# Editing a minibinder against ribonuclease VapC

The target, ribonuclease VapC from Betaproteobacteria: MAARSFIDTNVLVYAQASDAPTKQRAALAVLKRLYEGAEGVLSTQVLQEYCNVALKKLRLPAQQVRVQLDLYEQFEVIQVTPAIIRVGLDLHQTRSVSFYEALILASAQTAGCGVLFSEDLNTGEVIGGVRIVNPFADL

The starting binder, 63 residues long: MSEKEKEVIEAKKALIAAMIDYLIAIGNAMGGSDEAREELNIEFDIFLEKYDEYKRLLEELKQ

Co-folded model of the target and the binder:
Amino acid sequence: MAARSFIDTNVLVYAQASDAPTKQRAALAVLKRLYEGAEGVLSTQVLQEYCNVALKKLRLPAQQVRVQLDLYEQFEVIQVTPAIIRVGLDLHQTRSVSFYEALILASAQTAGCGVLFSEDLNTGEVIGGVRIVNPFADL
Amino acid sequence: MSEKEKEVIEAKKALIAAMIDYLIAIGNAMGGSDEAREELNIEFDIFLEKYDEYKRLLEELKQ
């Protein structure tokens, strides 16, 4: 039985990084598997962060970003709530992670995900019942 | 499983394939070639067709 997996923003960004084809292939493989298994979870924070990167750094037209939102909203989308924010503060205080990294982890924990796909934390680490998998670690 | 439910499942599979192809095309088009930009337009249209078909079938199933 497959655990639900939380998707961090940089997985979405790398899925389109044709100048980094090895990371791109890894990100696309994660997304494809999570679509096929209906196991992917992300939050409104992830969607907000993606939109900012897509508009400002990738220079995508807003219409293409709207289509991408439709695509990513096929995953389970959770709201970042005040309760999640407080869990994030606790994780930030007790771990060496920035607040927004802590908030991603708090969202994954609160959603009950067994896995968080993220580049920004050490692969294999388990925090609050969430196993960190960096799909790019061995590339 | 009803025939309508089977149609929705197959439409979702087609949508997922189109989603992945569209993401690849977006990445390729950032390289700037005319061929890659034309392929992006093609994949965008395919994605929209599959998305609309999936939504239509899903709505029909709920009725």

The site is mostly helical. The target's L28, Y35, V67 and L71 offer nonpolar surface, bordered by polar Q16, K32, E36, Q68 and D70 and by loops carrying S18 and L58. The binder presents two helices joined by a loop around its residue 30.

All structures and binding outcomes here are computed predictions, not measurements. Each variant is built on and compared with the working design, the best so far.

## 1. I16T/L23M

In the binder's first helix, I16 rests against target Y35 and E36, and L23 against target Q16, L28 and L71. The calculation disfavors this variant. It yields no reliable pose, so neither the polar threonine nor the flexible methionine can be singled out.

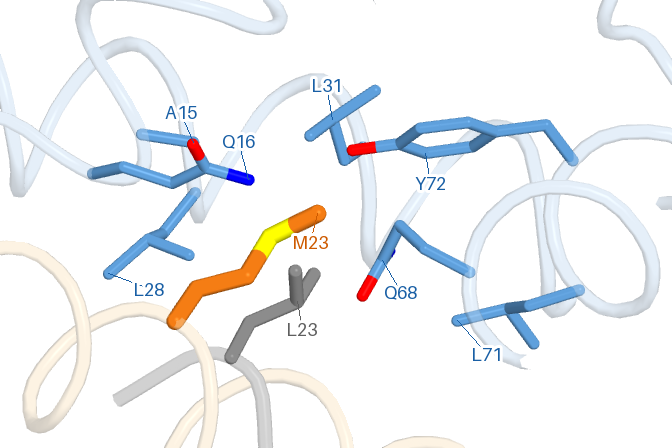
L23M near target Q16, L28 and L71, with the old side chain gray, the new one orange and target residues blue. These views use one predicted model apiece and draw its polar contacts as dashes; the text follows the consensus of the predictions, so the two can differ.

## 2. I16M/Y51E

Binder I16 meets target Y35 and E36, while Y51, in the second helix, lies against target D70. The pair is disfavored, and its placement is uncertain. A glutamate beside D70 could bring charge repulsion.

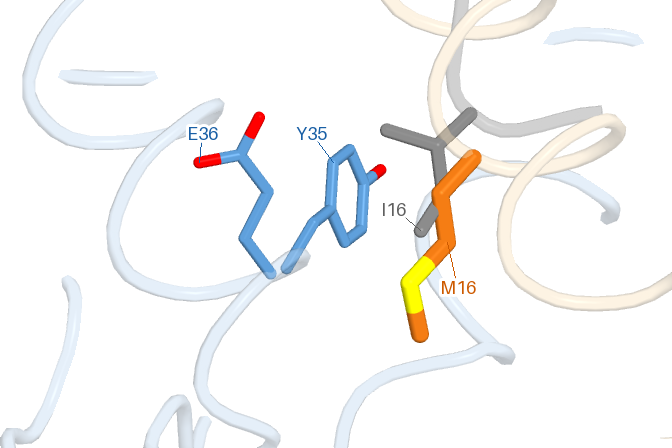
I16M beside target Y35 and E36.

## 3. L23I/I26Y/F47L/L48F

Binder L23 contacts target Q16, L28 and L71, and I26 contacts target Q16 and Q68. In the second helix, F47 leans on target V67, which L48 only grazes. This variant is disfavored, with no dependable pose to explain why.

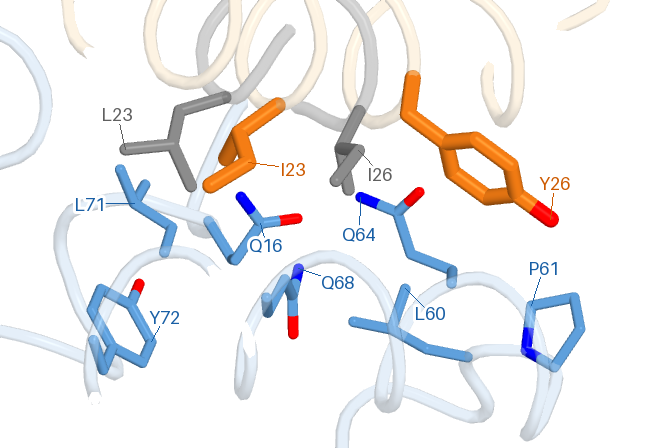
L23I and I26Y among target Q16, L60, Q64, Q68 and L71.

## 4. M19F/L40R/F44Y

Binder M19, midway along the first helix, touches target Y35, L71 and Q74. In the second helix, L40 brushes target Q64 and F44 sits against target V67. The calculation strongly favors this variant, which becomes the working design.

The binder shifts, setting F19 against target L71 and Y72. R40 finds no steady partner, and Y44 only skims target Q64. Elsewhere, binder L15 reaches target L71, and L23's backbone hydrogen-bonds to target Q24. A rigid ring fitting nonpolar surface plausibly explains the gain, though the edits are not separated.

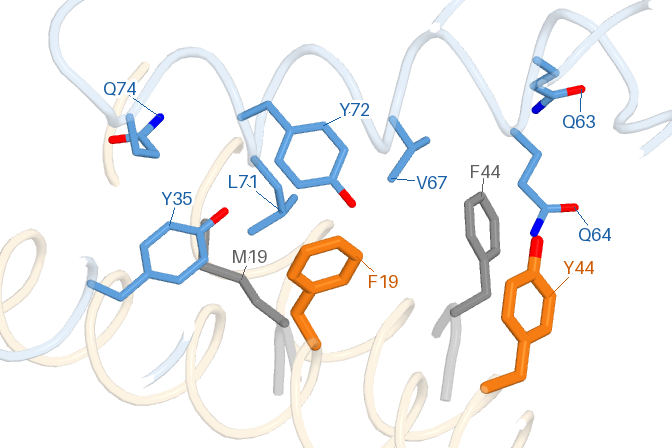
M19F and F44Y with target Y35, Q64, V67, L71 and Y72.

## 5. I20V/Y54F

Binder I20 now lies against target Y35, and Y54 hardly reaches target Q74. The calculation is indifferent, so the working design stays. In a shifted pose, V20 meets target L28 and F54 remains peripheral. Contacts gained and lost elsewhere may cancel.

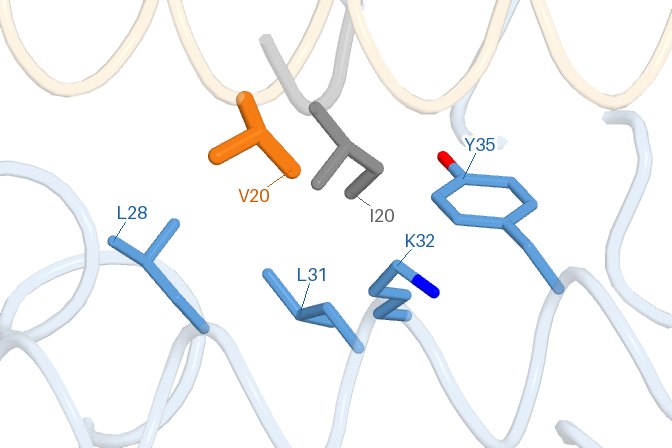
I20V near target L28, K32 and Y35.

## 6. L15I/Y44I

Binder L15 rests on target L71, and Y44 skims target Q64. The variant is strongly disfavored. Both isoleucines keep those same contacts, which leaves the drop unexplained.

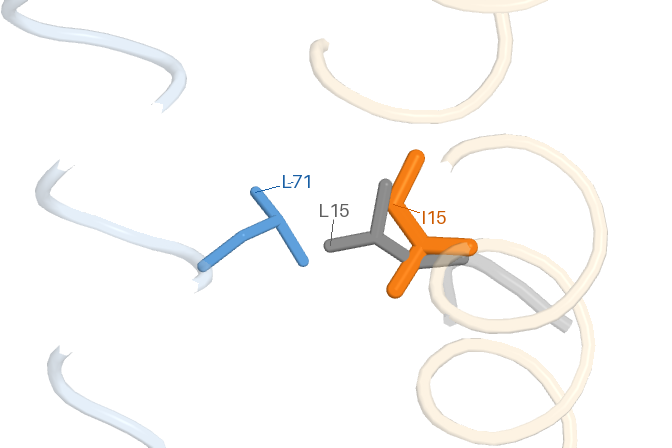
L15I beside target L71.

## 7. F19D/G27D/M30W/Y54F

Binder F19 sits against target L71 and Y72, and the loop's M30 against target S18 and D19. G27 and Y54 just brush target Q24 and Q74, respectively. The calculation strongly disfavors the set and cannot place it reliably. Burying aspartate where the phenyl ring sat would be costly, but the other edits may contribute.

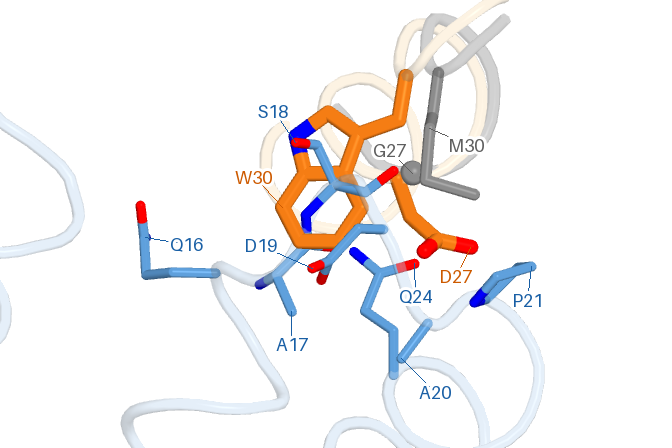
M30W and G27D near target S18, D19 and Q24, with the variant laid onto the earlier design's pose.

## 8. L15D/I16L/I26L

Binder L15 touches target L71, I16 touches target Y35, and I26 grazes target Q16. This combination is disfavored. As the binder moves, D15 hydrogen-bonds to target Y35, L16 meets target K32 and E36, and L26 meets target Q16, Q64 and Q68. Binder F19 leaves target Y72, a loss the new contacts may not repay.

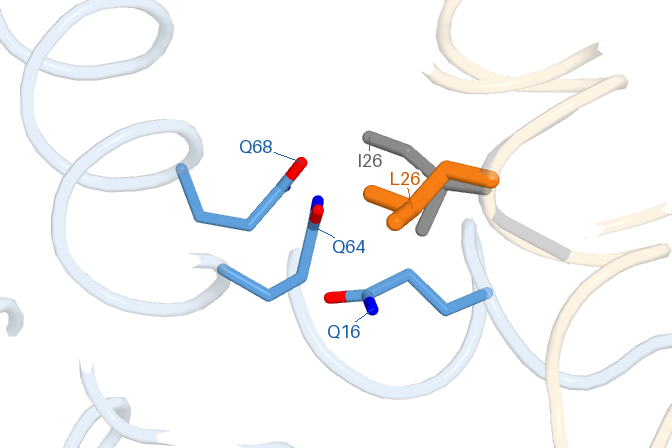
I26L with target Q16, Q64 and Q68, the old binder laid onto the new pose.

## 9. F19K/Y51I

Binder F19 contacts target L71 and Y72. Y51 lies against target V67 and D70, hydrogen-bonding to the latter. The calculation strongly disfavors the pair. In the altered pose, K19 touches target Y35 and L71 and hydrogen-bonds to target Q74, while I51 has no lasting contact. Losing aromatic surface on both helices probably outweighs the new bond.

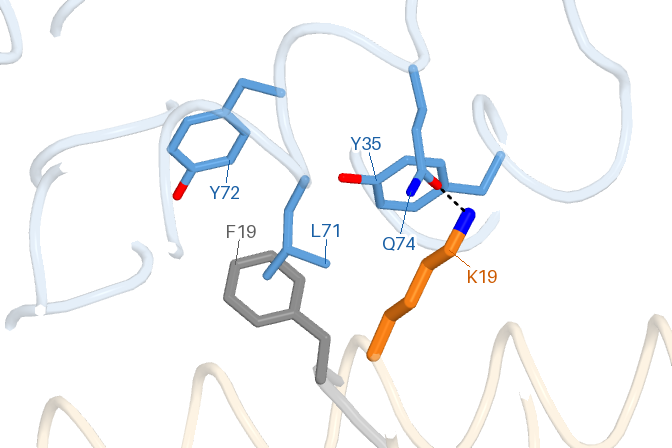
F19K among target Y35, L71, Y72 and Q74.

## 10. M30L/N41E

Binder M30 lies against target S18 and D19, while N41, in the second helix, has no steady partner. The variant is favored and becomes the working design. The pose shifts, with L30 meeting target L58 and E41 hydrogen-bonding to target Q64, although binder K55 loses its salt bridge to target D70. Either the leucine pairing or the new bond could account for the gain.

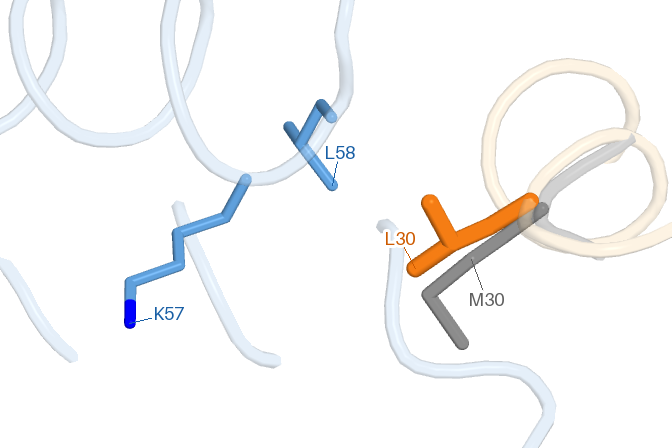
M30L near target K57 and L58, the old binder laid onto the new pose.

## 11. F19L/Y54F

Binder F19 now contacts target Y35, Q68, L71 and Y72, while Y54 skims target Q74. The calculation disfavors this variant. L19 keeps target Y35 and L71 but loses Q68 and Y72, and F54 has no steady contact. Since Y54F was part of the neutral variant 5, the smaller side chain at 19 is the likelier cause.

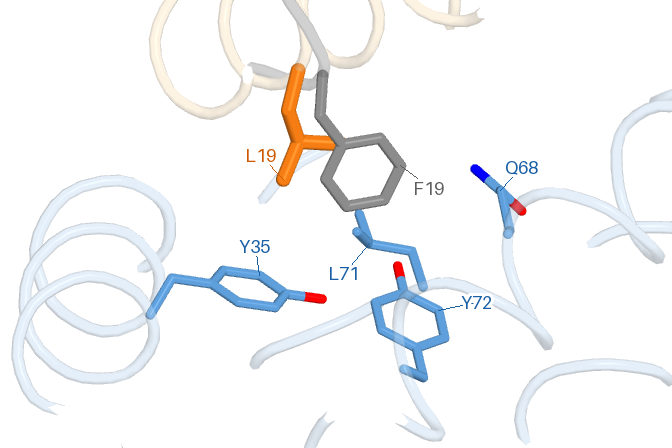
F19L with target Y35, Q68, L71 and Y72.

## 12. L23S/Y44F

Binder L23 touches target Q16 and L28, and Y44 touches target Q64 and V67. The calculation favors the pair, and both edits are carried forward.

S23 hydrogen-bonds to target Q16, while F44, the starting residue restored, keeps the tyrosine's partners. Binder G27 gains a backbone-to-backbone hydrogen bond with target Q16. A small polar side chain may let the helix settle closer here, though the tyrosine's lost hydroxyl could also matter.

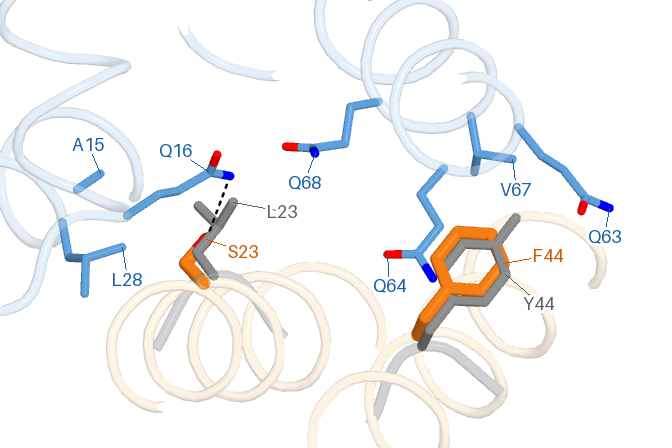
L23S and Y44F with target Q16, L28, Q64 and V67.

## 13. L15Q/G27R

Binder L15 contacts target Y35 and L71, and G27's backbone hydrogen-bonds to target Q16 and S18. The variant is neither favored nor disfavored, and is set aside. Q15 hydrogen-bonds to target Y35 and Q74. R27 keeps the Q16 bond and also bonds to the backbone of target S18 and D19. Such bonds may merely replace those made with water.

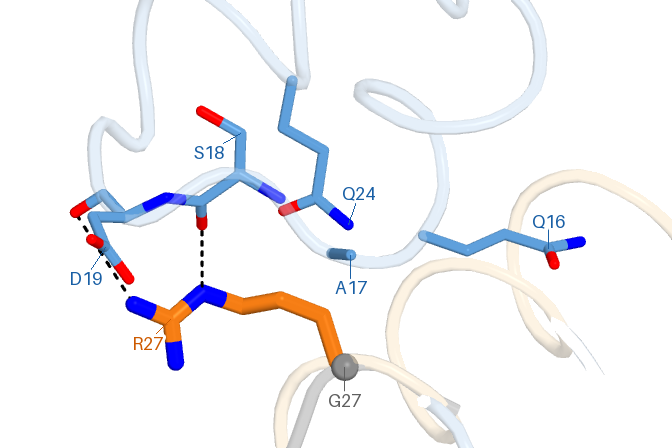
G27R near target Q16, S18, D19 and Q24.

## 14. I20A/L30V/G31N

Binder I20 rests against target L28 and K32, and L30 against target L58. The loop's G31 has no regular contact. The prediction is essentially unchanged, so the working design stands. A20 only grazes target L28, V30 keeps target L58, and N31 finds no partner. Bulk at position 20 seems dispensable.

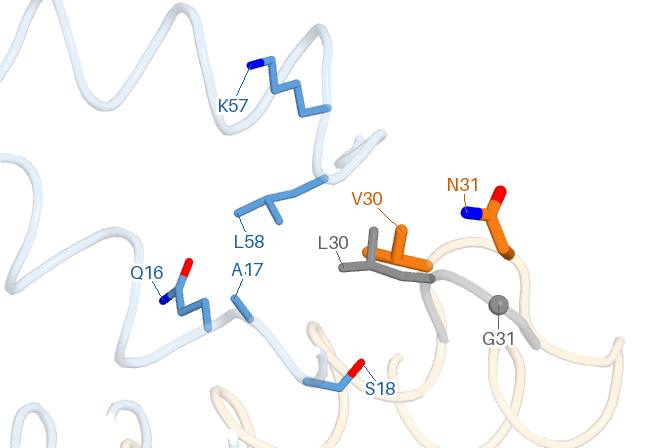
L30V and G31N near target S18, K57 and L58.

## 15. K12L/F19L/L30P/Y51F

Binder K12 lies along target Y35 and hydrogen-bonds to its backbone. F19 meets target L71 and Y72, L30 meets target L58, and Y51 meets target D70. The set is strongly disfavored, and no trustworthy pose emerges. F19L recurs from variant 11, but leucine cannot make lysine's hydrogen bond, and proline may distort the loop.

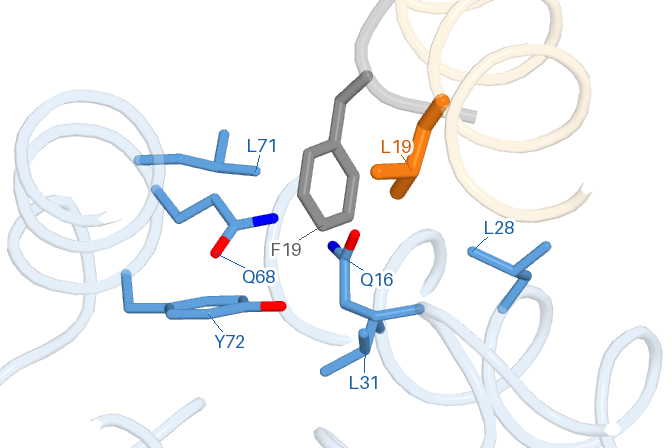
F19L among target L31, Q68, L71 and Y72.

## 16. I16V/I26V

Binder I16 touches target K32, Y35 and E36, and I26 touches target Q16, L58 and L60. The calculation shows no real preference, and neither edit is kept. V16 gives up only target E36 and V26 retains its partners, suggesting that the extra methyl groups add little.

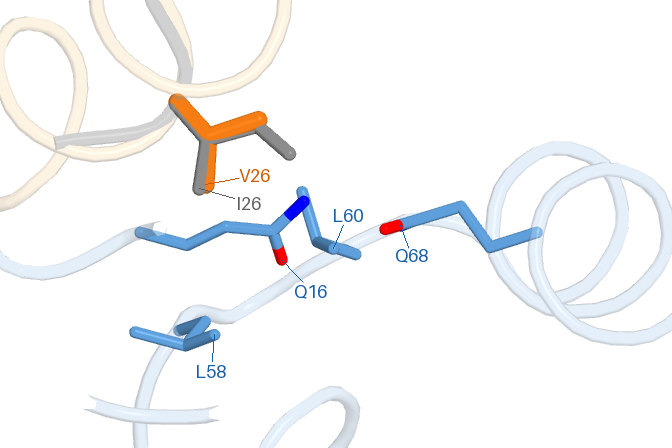
I26V with target Q16, L58 and L60.

## 17. L15V/I26V/L30V/Y51F

Binder L15 contacts target Y35 and L71, I26 contacts target Q16, L58 and L60, L30 contacts target L58, and Y51 contacts target D70. This variant is favored by the calculation and becomes the working design.

V15 keeps target Y35, V26 and V30 hold their partners, and F51 spreads across target D70, L71 and Q74. Binder Y22 gains a hydrogen bond to target Q68. I26V and L30V appeared in neutral variants, which points tentatively to positions 15 and 51: the smaller valine may leave L71 open to the phenyl ring.

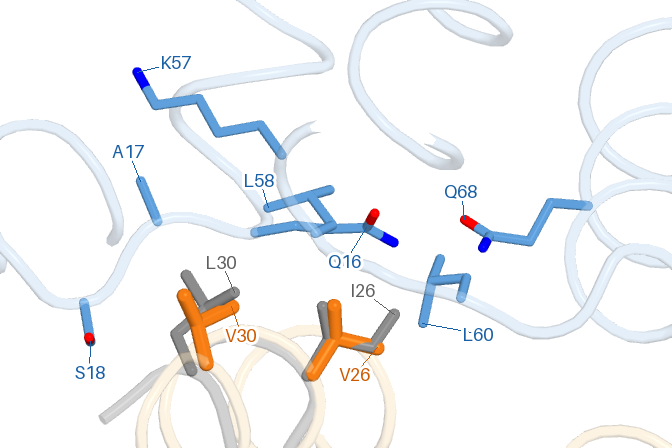
I26V and L30V beside target Q16, L58 and L60.

## 18. K13I/I16Y/E41M

Binder K13 brushes target E36, I16 lies against target K32, Y35 and E36, and E41 hydrogen-bonds to target Q64. The calculation disfavors the variant. I13 stays peripheral, and M41 loses the bond. Y16 hydrogen-bonds to the backbone of target L28 and K32, but binder V15, I20 and I24 lose contacts, perhaps displaced by its bulk.

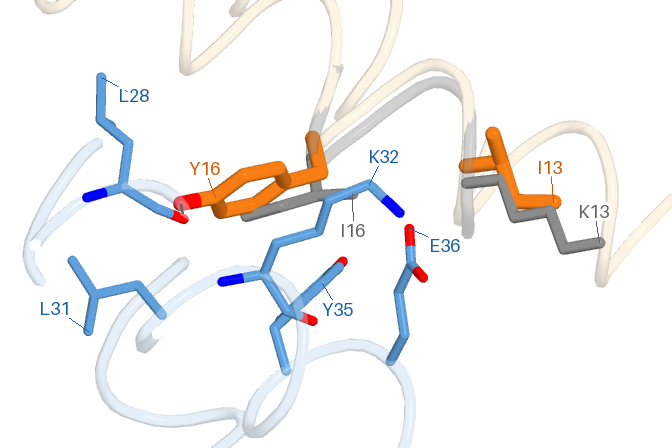
I16Y and K13I near target L28, K32, Y35 and E36.

## The final design

Variant 17 is the best overall, strongly favored over the start and with a confidently predicted interface. Its net edits are L15V/M19F/L23S/I26V/M30V/L40R/N41E/Y51F.

Its sequence: MSEKEKEVIEAKKAVIAAFIDYSIAVGNAVGGSDEAREEREIEFDIFLEKFDEYKRLLEELKQ

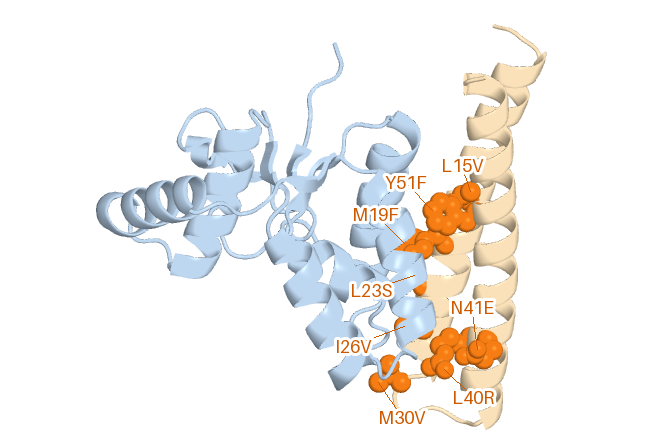
The final complex, with the target pale blue, the binder pale orange and side chains that differ from the start as orange spheres.

## What this target wants

The predictions favor a nonpolar center, with binder F19 against target L71 and Y72, and phenylalanines at 44, 47 and 51 along target V67 and L71. Modest aliphatic side chains suit binder positions 15 and 16, beside target Y35, and 26 and 30, beside target L58.

Around this center, the favored designs carry hydrogen bonds from binder K12 to target Y35's backbone, from S23 and G27's backbone to target Q16, and from Y22 and E41 to target Q64. Binder positions 20, 31 and 54 appear tolerant.

Every edit came in a group, so the warnings are inferences. The predictions argue against charged or smaller residues at binder position 19, losing the ring at 44 or 51, and adding bulk at 16. Extra hydrogen bonds alone do not reliably improve predicted binding.